Mutations in a minibinder against a Megasphaera DUF4406 protein

The target is a DUF4406 domain-containing protein from Megasphaera: MKKIYVSHPYGGLADNKKAVEDLLESLVNAETDIAGSTLLSLGCDTKFISPIHVFGALYNVLDYIEGLNMCLTLLSKCDVLLLCGDWQNSKGCMAEYAYAKAKGIPTMYAGGKYD

The starting design is an 84-residue minibinder: MDKDDKAVKFLMMLVVYFAEFFLDKSSEEKKEILAKFSEDQDKVVEEFVEEAKKSESLKGFAPYINEKVIDELKEILKEIFKKQ

The two are predicted to dock like this:
């Protein structure tokens, strides 16, 4: 079982939550390509883990660093980081990427290109 | 690796500090930073790290800076800037 951590901008916005839902639907239906260091088949036994859906309701009550630490704890239990959406413009996504890089957690990109 | 690895924690906090700095910039200012990074990555990263060391949030981590942290930061920024 591979656990795939879905790293997507949130900012407390319902549009970002819906974007993750739409992305996951597309991935399950094999409509969205995955690109990264290594292209992996998602047809095997995998689970998508969305921190937005796990912790998003607490967005307005958690200090930013507390929320980030909770998300990183979850990421530490996952096998792959999947970077999604406009992740390069999200503090949370950048932090998750840095964590994964330092811990040796492989990274993939939703809808991106290798070059 | 140890969960209390202070270098990993510092790298993560450097990236958060960078994100706060960079994302507040105008499109024109972002283009200037990207141009400087493309011209001389080492200089941009060194200057950024020196500024981060002076911040209240990161000055306590300065003893944990090493070549590995700097090299990882460069690679992270290169990937972030790929799609700008």
């Amino acid at each position: 079982m591979k656990k795939i951590y879905v790293s997507h901008p949130y900012g407390g916005l319902a549009d970002n939550k819906k974007a993750v839902e739409d992305l996951l639907e597309s991935l399950v239906n094999a409509e969205t390509d995955i690109a990264g260091s290594t292209l992996l088949s998602l047809g095997c036994d995998t689970k998508f883990i969305s921190p937005i859906h796990v912790f998003g309701a607490l967005y307005n009550v958690l200090d930013y660093i507390e929320g980030l630490n909770m998300c990183l704890t979850l990421l530490s239990k996952c096998d792959v980081l999947l970077l999604c959406g406009d992740w390069q413009n999200s503090k949370g996504c950048m932090a998750e990427y840095a964590y994964a890089k330092a811990k040796g957690i492989p990274t993939m990109y939703a809808g991106g290109k290798y070059d | 690796m140890d969960k209390d690895d202070k270098a990993v924690k510092f790298l993560m906090m450097l990236v958060v500090y960078f994100a706060e700095f960079f994302l507040d910039k105008s499109s024109e200012e972002k283009k200037e930073i990207l141009a400087k990074f493309s011209e001389d990555q080492d200089k941009v990263v060194e200057e950024f790290v020196e500024e981060a060391k002076k911040s209240e949030s990161l000055k306590g981590f300065a003893p944990y800076i090493n070549e590995k942290v700097i090299d990882e930061l460069k690679e992270i920024l290169k990937e972030i800037f790929k799609k700008q």

All structures and binding effects here are computed rather than measured, and may be mistaken.

For the K30R, I80L and K83G variant, predicted affinity declines from that of the starting design, which remains the baseline. Binder I80 originally rests against target W87 and M94, and K83 against target Q88, while K30 makes no lasting contact. The variant cannot be placed reliably on the target, perhaps because leucine alters the fit and glycine removes a contacting side chain.

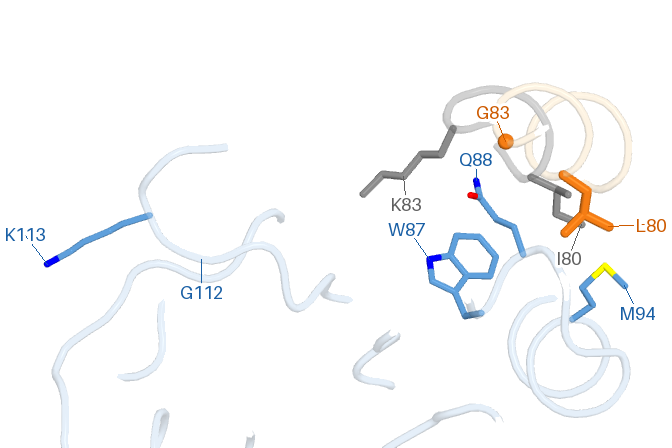
I80L and K83G are shown with old side chains gray, new ones orange, and target residues, including W87, Q88 and M94, blue. Only one of the repeated predictions is pictured each time, with dashes for its possible hydrogen bonds; the description keeps to bonds found in a majority of the models.

Adding M1Q, A19I and K83Q should make binding weaker, and they are dropped. In the baseline, A19 lies against target K91 and M94, K83 meets target Q88, and M1 is unengaged. No dependable complex emerges, so crowding by the larger, branched isoleucine is only a possibility.

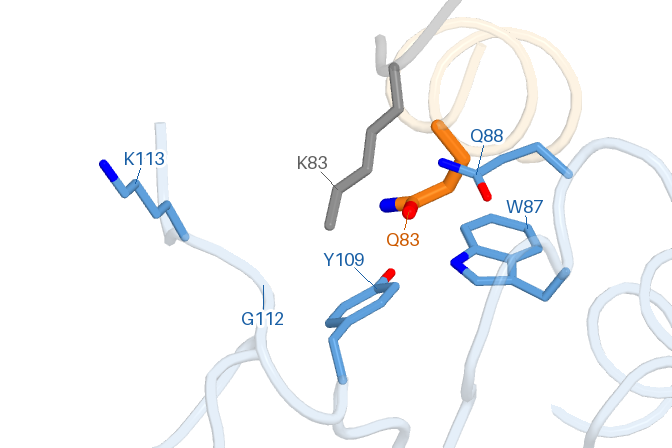
K83Q is overlaid on the baseline pose near target W87, Q88 and Y109.

The binder with D2N and K3E is predicted to be comparable to the baseline, which is retained. Neither position holds a target contact before or after. Binder Q84 gains a hydrogen bond to the backbone of target Q88, without evident benefit.

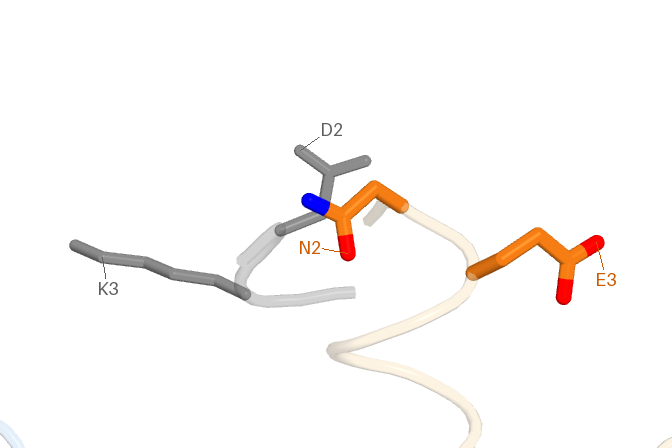
D2N and K3E are shown with the baseline overlaid on the new pose and no target residue within range.

Following L23M, E75T and I76S, the binder is expected to bind less tightly, so the baseline stands. Its L23 contacts target N89 and M94, I76 lies against target Y97, A98 and K101, and E75 only grazes that patch. The variant's placement is uncertain, but small, polar serine would plausibly cover the patch poorly.

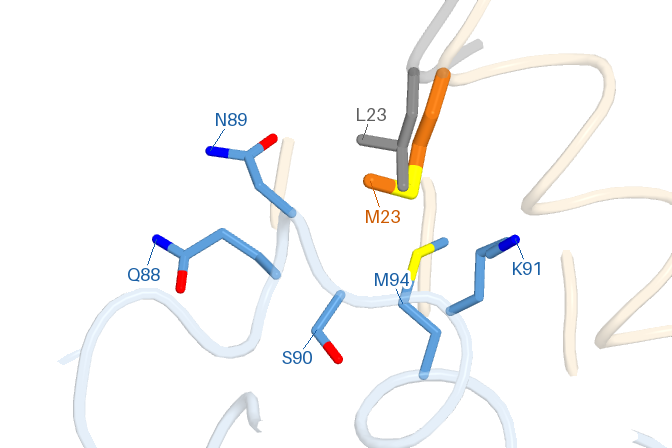
L23M is shown with target N89, K91 and M94.

The F18R, K30F and E75L variant engages the target less strongly in the prediction and is discarded. Binder F18 and K30 have no persistent target partners, and E75 just brushes target Y97 and K101. With no reliable bound structure, the contacts leave this loss unexplained.

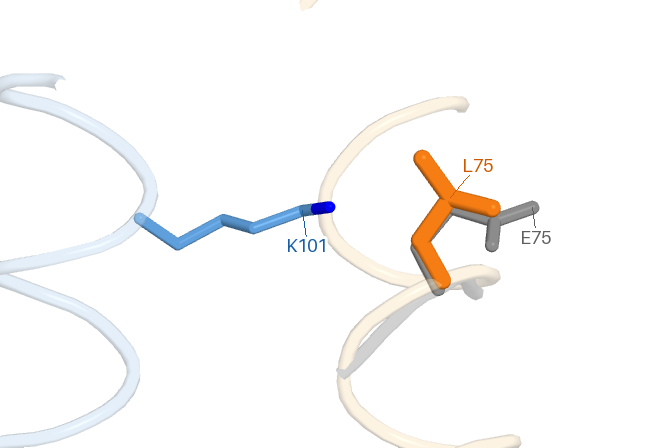
E75L is overlaid on the baseline pose beside target K101.

E20D and F61Y, when placed in the baseline, favorably shift predicted binding, and both are carried forward. The shorter D20 preserves the packing and salt bridge with target K91, while position 61 makes no steady contact with either side chain. Binder A19 loses target M94. These contacts do not account for the gain.

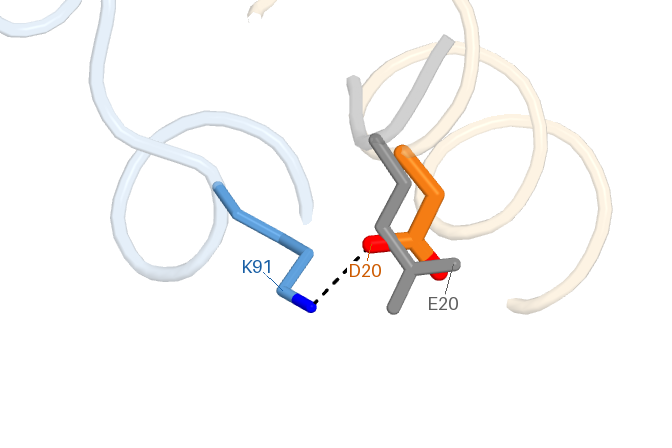
E20D is shown with target K91.

For the V16Q, I76E and Q84N variant, computed affinity declines sharply, and the baseline is kept. There, V16 contacts target K91, I76 covers target Y97, A98 and K101, and Q84 skims target Q88 and N89. The variant has no trustworthy placement; partly burying polar or charged groups in place of two hydrophobic ones may be costly.

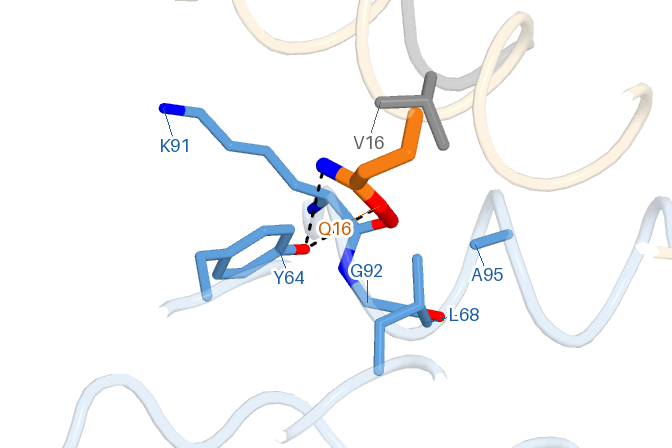
V16Q is shown with target Y64, L68, K91 and A95.

Adding K9R and L23F should weaken binding, and the pair is not adopted. Where K9 hardly reaches target N69, R9 hydrogen bonds to it and to target T73. However, F23 keeps only M94 of leucine's target partners, losing N89 and K91. Binder V15, I76 and E79 also lose target A98, Y97 and W87, respectively, so lost packing may outweigh the new bonds.

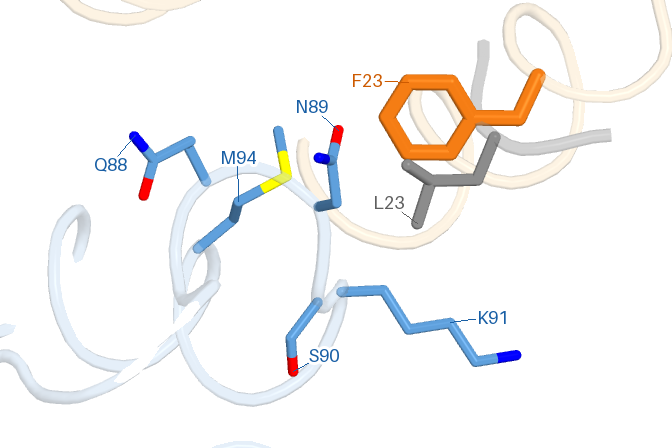
L23F is shown with target N89, K91 and M94.

The binder with E72R and E79R is a weaker predicted hit than the baseline and is set aside. Binder E79 lies against target W87 and Y97 and hydrogen bonds to target Y109. R79 touches both tyrosines but loses the tryptophan and the bond, plausibly because arginine cannot replace glutamate as an acceptor. Position 72 stays marginal, and target Q88 trades contact with binder K83 for a hydrogen bond to the binder's I80 backbone.

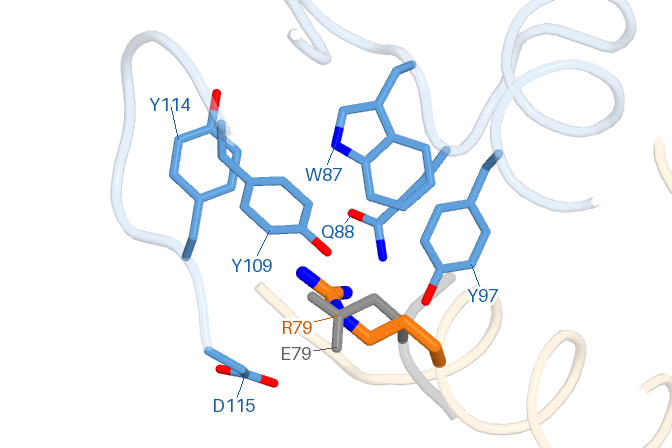
E79R is shown with target W87, Y97 and Y109.

Following K9R, V16M and Y17K, the binder is predicted to bind far more tightly and becomes the baseline. Whereas V16 contacts only target K91, the longer, flexible M16 also reaches target Y64, L68 and A95. R9 hydrogen bonds to target N69, and position 17 remains unengaged. Filling this largely hydrophobic patch probably helps, although no mutation is tested alone.

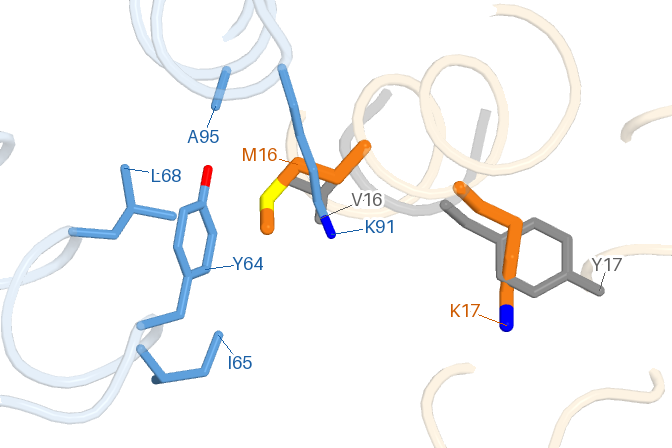
V16M and Y17K are shown with target Y64, L68, K91 and A95.

The V8W, I76N and K82N variant is modelled to engage the target far less strongly and is rejected. Baseline V8 sits among target Y99, A102 and K103, I76 covers the patch around target A98, and K82 has no stable partner. The new binding mode is unresolved, but tryptophan may be too bulky and asparagine at 76 too polar.

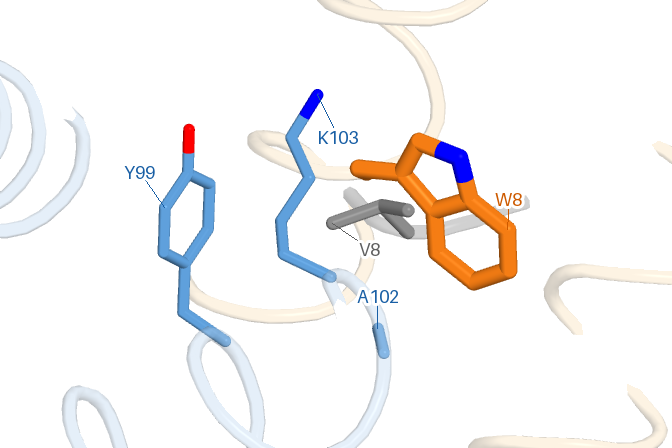
V8W is shown with target Y99, A102 and K103.

M16R and K83L, placed in the baseline, shift computed binding unfavorably and are not kept. R16 hydrogen bonds to target Y64 but gives up target L68 and A95, and its positive charge probably repels nearby target K91. L83 loses target Q88, and binder E79 loses its bond to target Y109. New packing by binder M12, I80 and F81 apparently does not compensate.

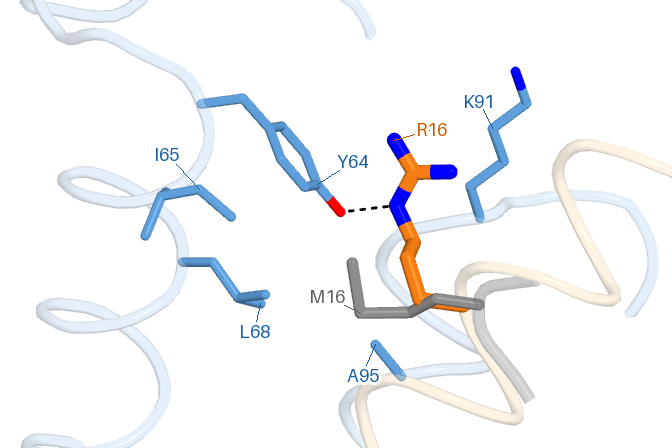
M16R is shown with target Y64, L68, K91 and A95.

For the E75T, E79W and I80F variant, predicted affinity falls steeply, leaving the baseline in place. Binder E75 is peripheral, but E79 and I80 both lean on target W87, with E79 also bonded to target Y109. No credible complex results; two adjacent aromatic side chains may overfill this site.

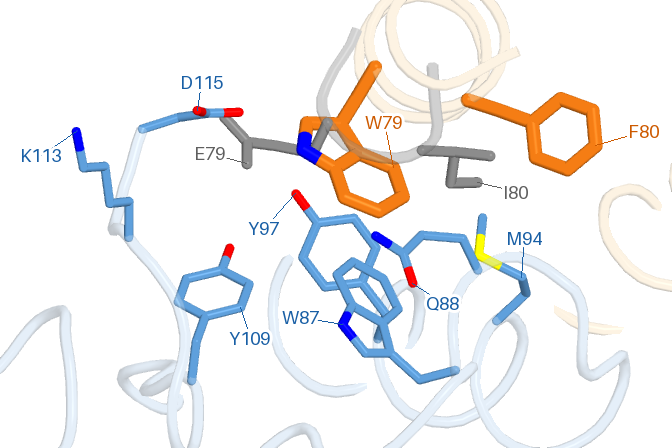
E79W and I80F are shown with target W87, M94, Y97 and Y109.

Adding E72D and K82E should make binding tighter, and both join the baseline. D72 settles against target K101, which E72 only grazes, a pairing suited to their opposite charges. Position 82 still lacks a lasting contact. Binder L11 gains target A98, and M12 exchanges target A95 for A98 and Y99, so repacking may also contribute.

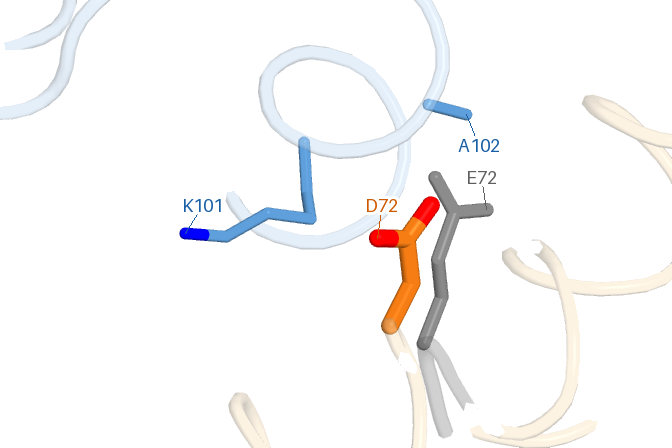
E72D is shown with target K101 and A102.

The binder with E39K, I76L and E82S is a weaker predicted hit, so the baseline is unchanged. L76 retains target Y97, A98 and K101, and positions 39 and 82 stay unengaged. Binder Q84 loses a hydrogen bond to target N89, but the contacts otherwise offer little explanation.

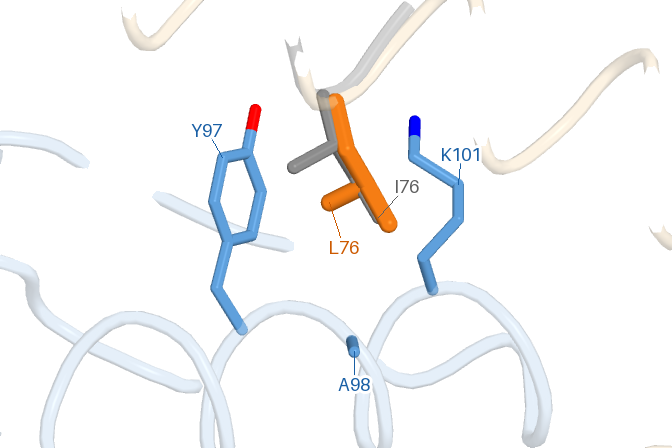
I76L is shown with target Y97, A98 and K101.

Following D5E, M12A and L23F, the binder is expected to bind more tightly, and all three are kept. The longer E5 maintains the salt bridge to target K103 and adds packing and a hydrogen bond with target Y99. A12 touches target A95 instead of L72, A98 and Y99, while F23 retains target N89 and M94 and swaps K91 for S90. Binder R9 gains target L72 and bonds to T73 and the N69 backbone, although binder D72 and E75 lose target K101, and L11 loses target A102. R9 and F23 fare worse together on an earlier baseline, suggesting that their value depends on neighbors such as the smaller A12.

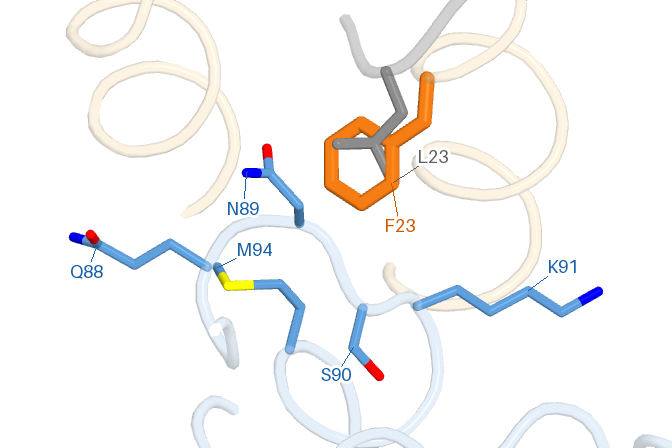
L23F is shown with target N89, S90, K91 and M94.

This variant is the best overall, with a confidently modelled interface and far stronger predicted binding than the start. It carries D5E, K9R, M12A, V16M, Y17K, E20D, L23F, F61Y, E72D and K82E: MDKDEKAVRFLAMLVMKFADFFFDKSSEEKKEILAKFSEDQDKVVEEFVEEAKKSESLKGYAPYINEKVIDDLKEILKEIFEKQ

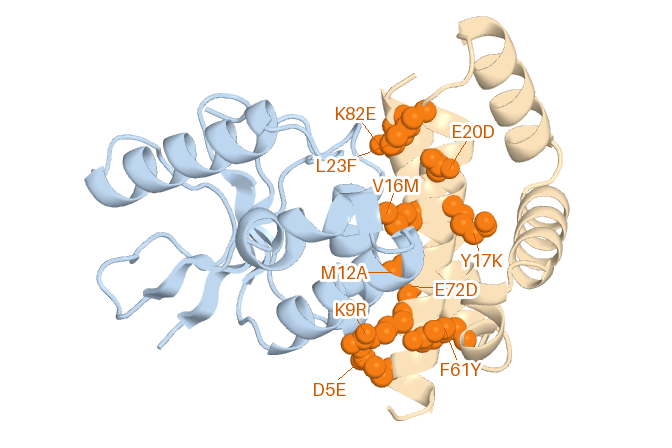
The final complex is shown with the target pale blue, the binder pale orange and side chains that differ from the start as orange spheres.

The predictions favor an interface carried by the binder's first and fifth helices, with well-sized hydrophobic side chains at its center. These include compact V8, A12, V15 and A19 along the target helix spanning K91 to K103, a long M16 reaching target Y64 and L68, I76 on target Y97 and A98, and F23 and I80 on target M94. Around them, the favored polar pairings join acidic binder residues 5, 20 and 79 to target K103, K91 and K101, respectively, and binder R9 and Y61 to target N69.

Because mutations always come in groups, the cautions are inferences. The predictions disfavor variants with polar or charged residues at binder positions 16 and 76, added bulk at 8, 19 and 80, or arginine or tryptophan at 79. Even leucine at 76 or 80, and every replacement of binder K83, appears only in variants with weaker predicted binding.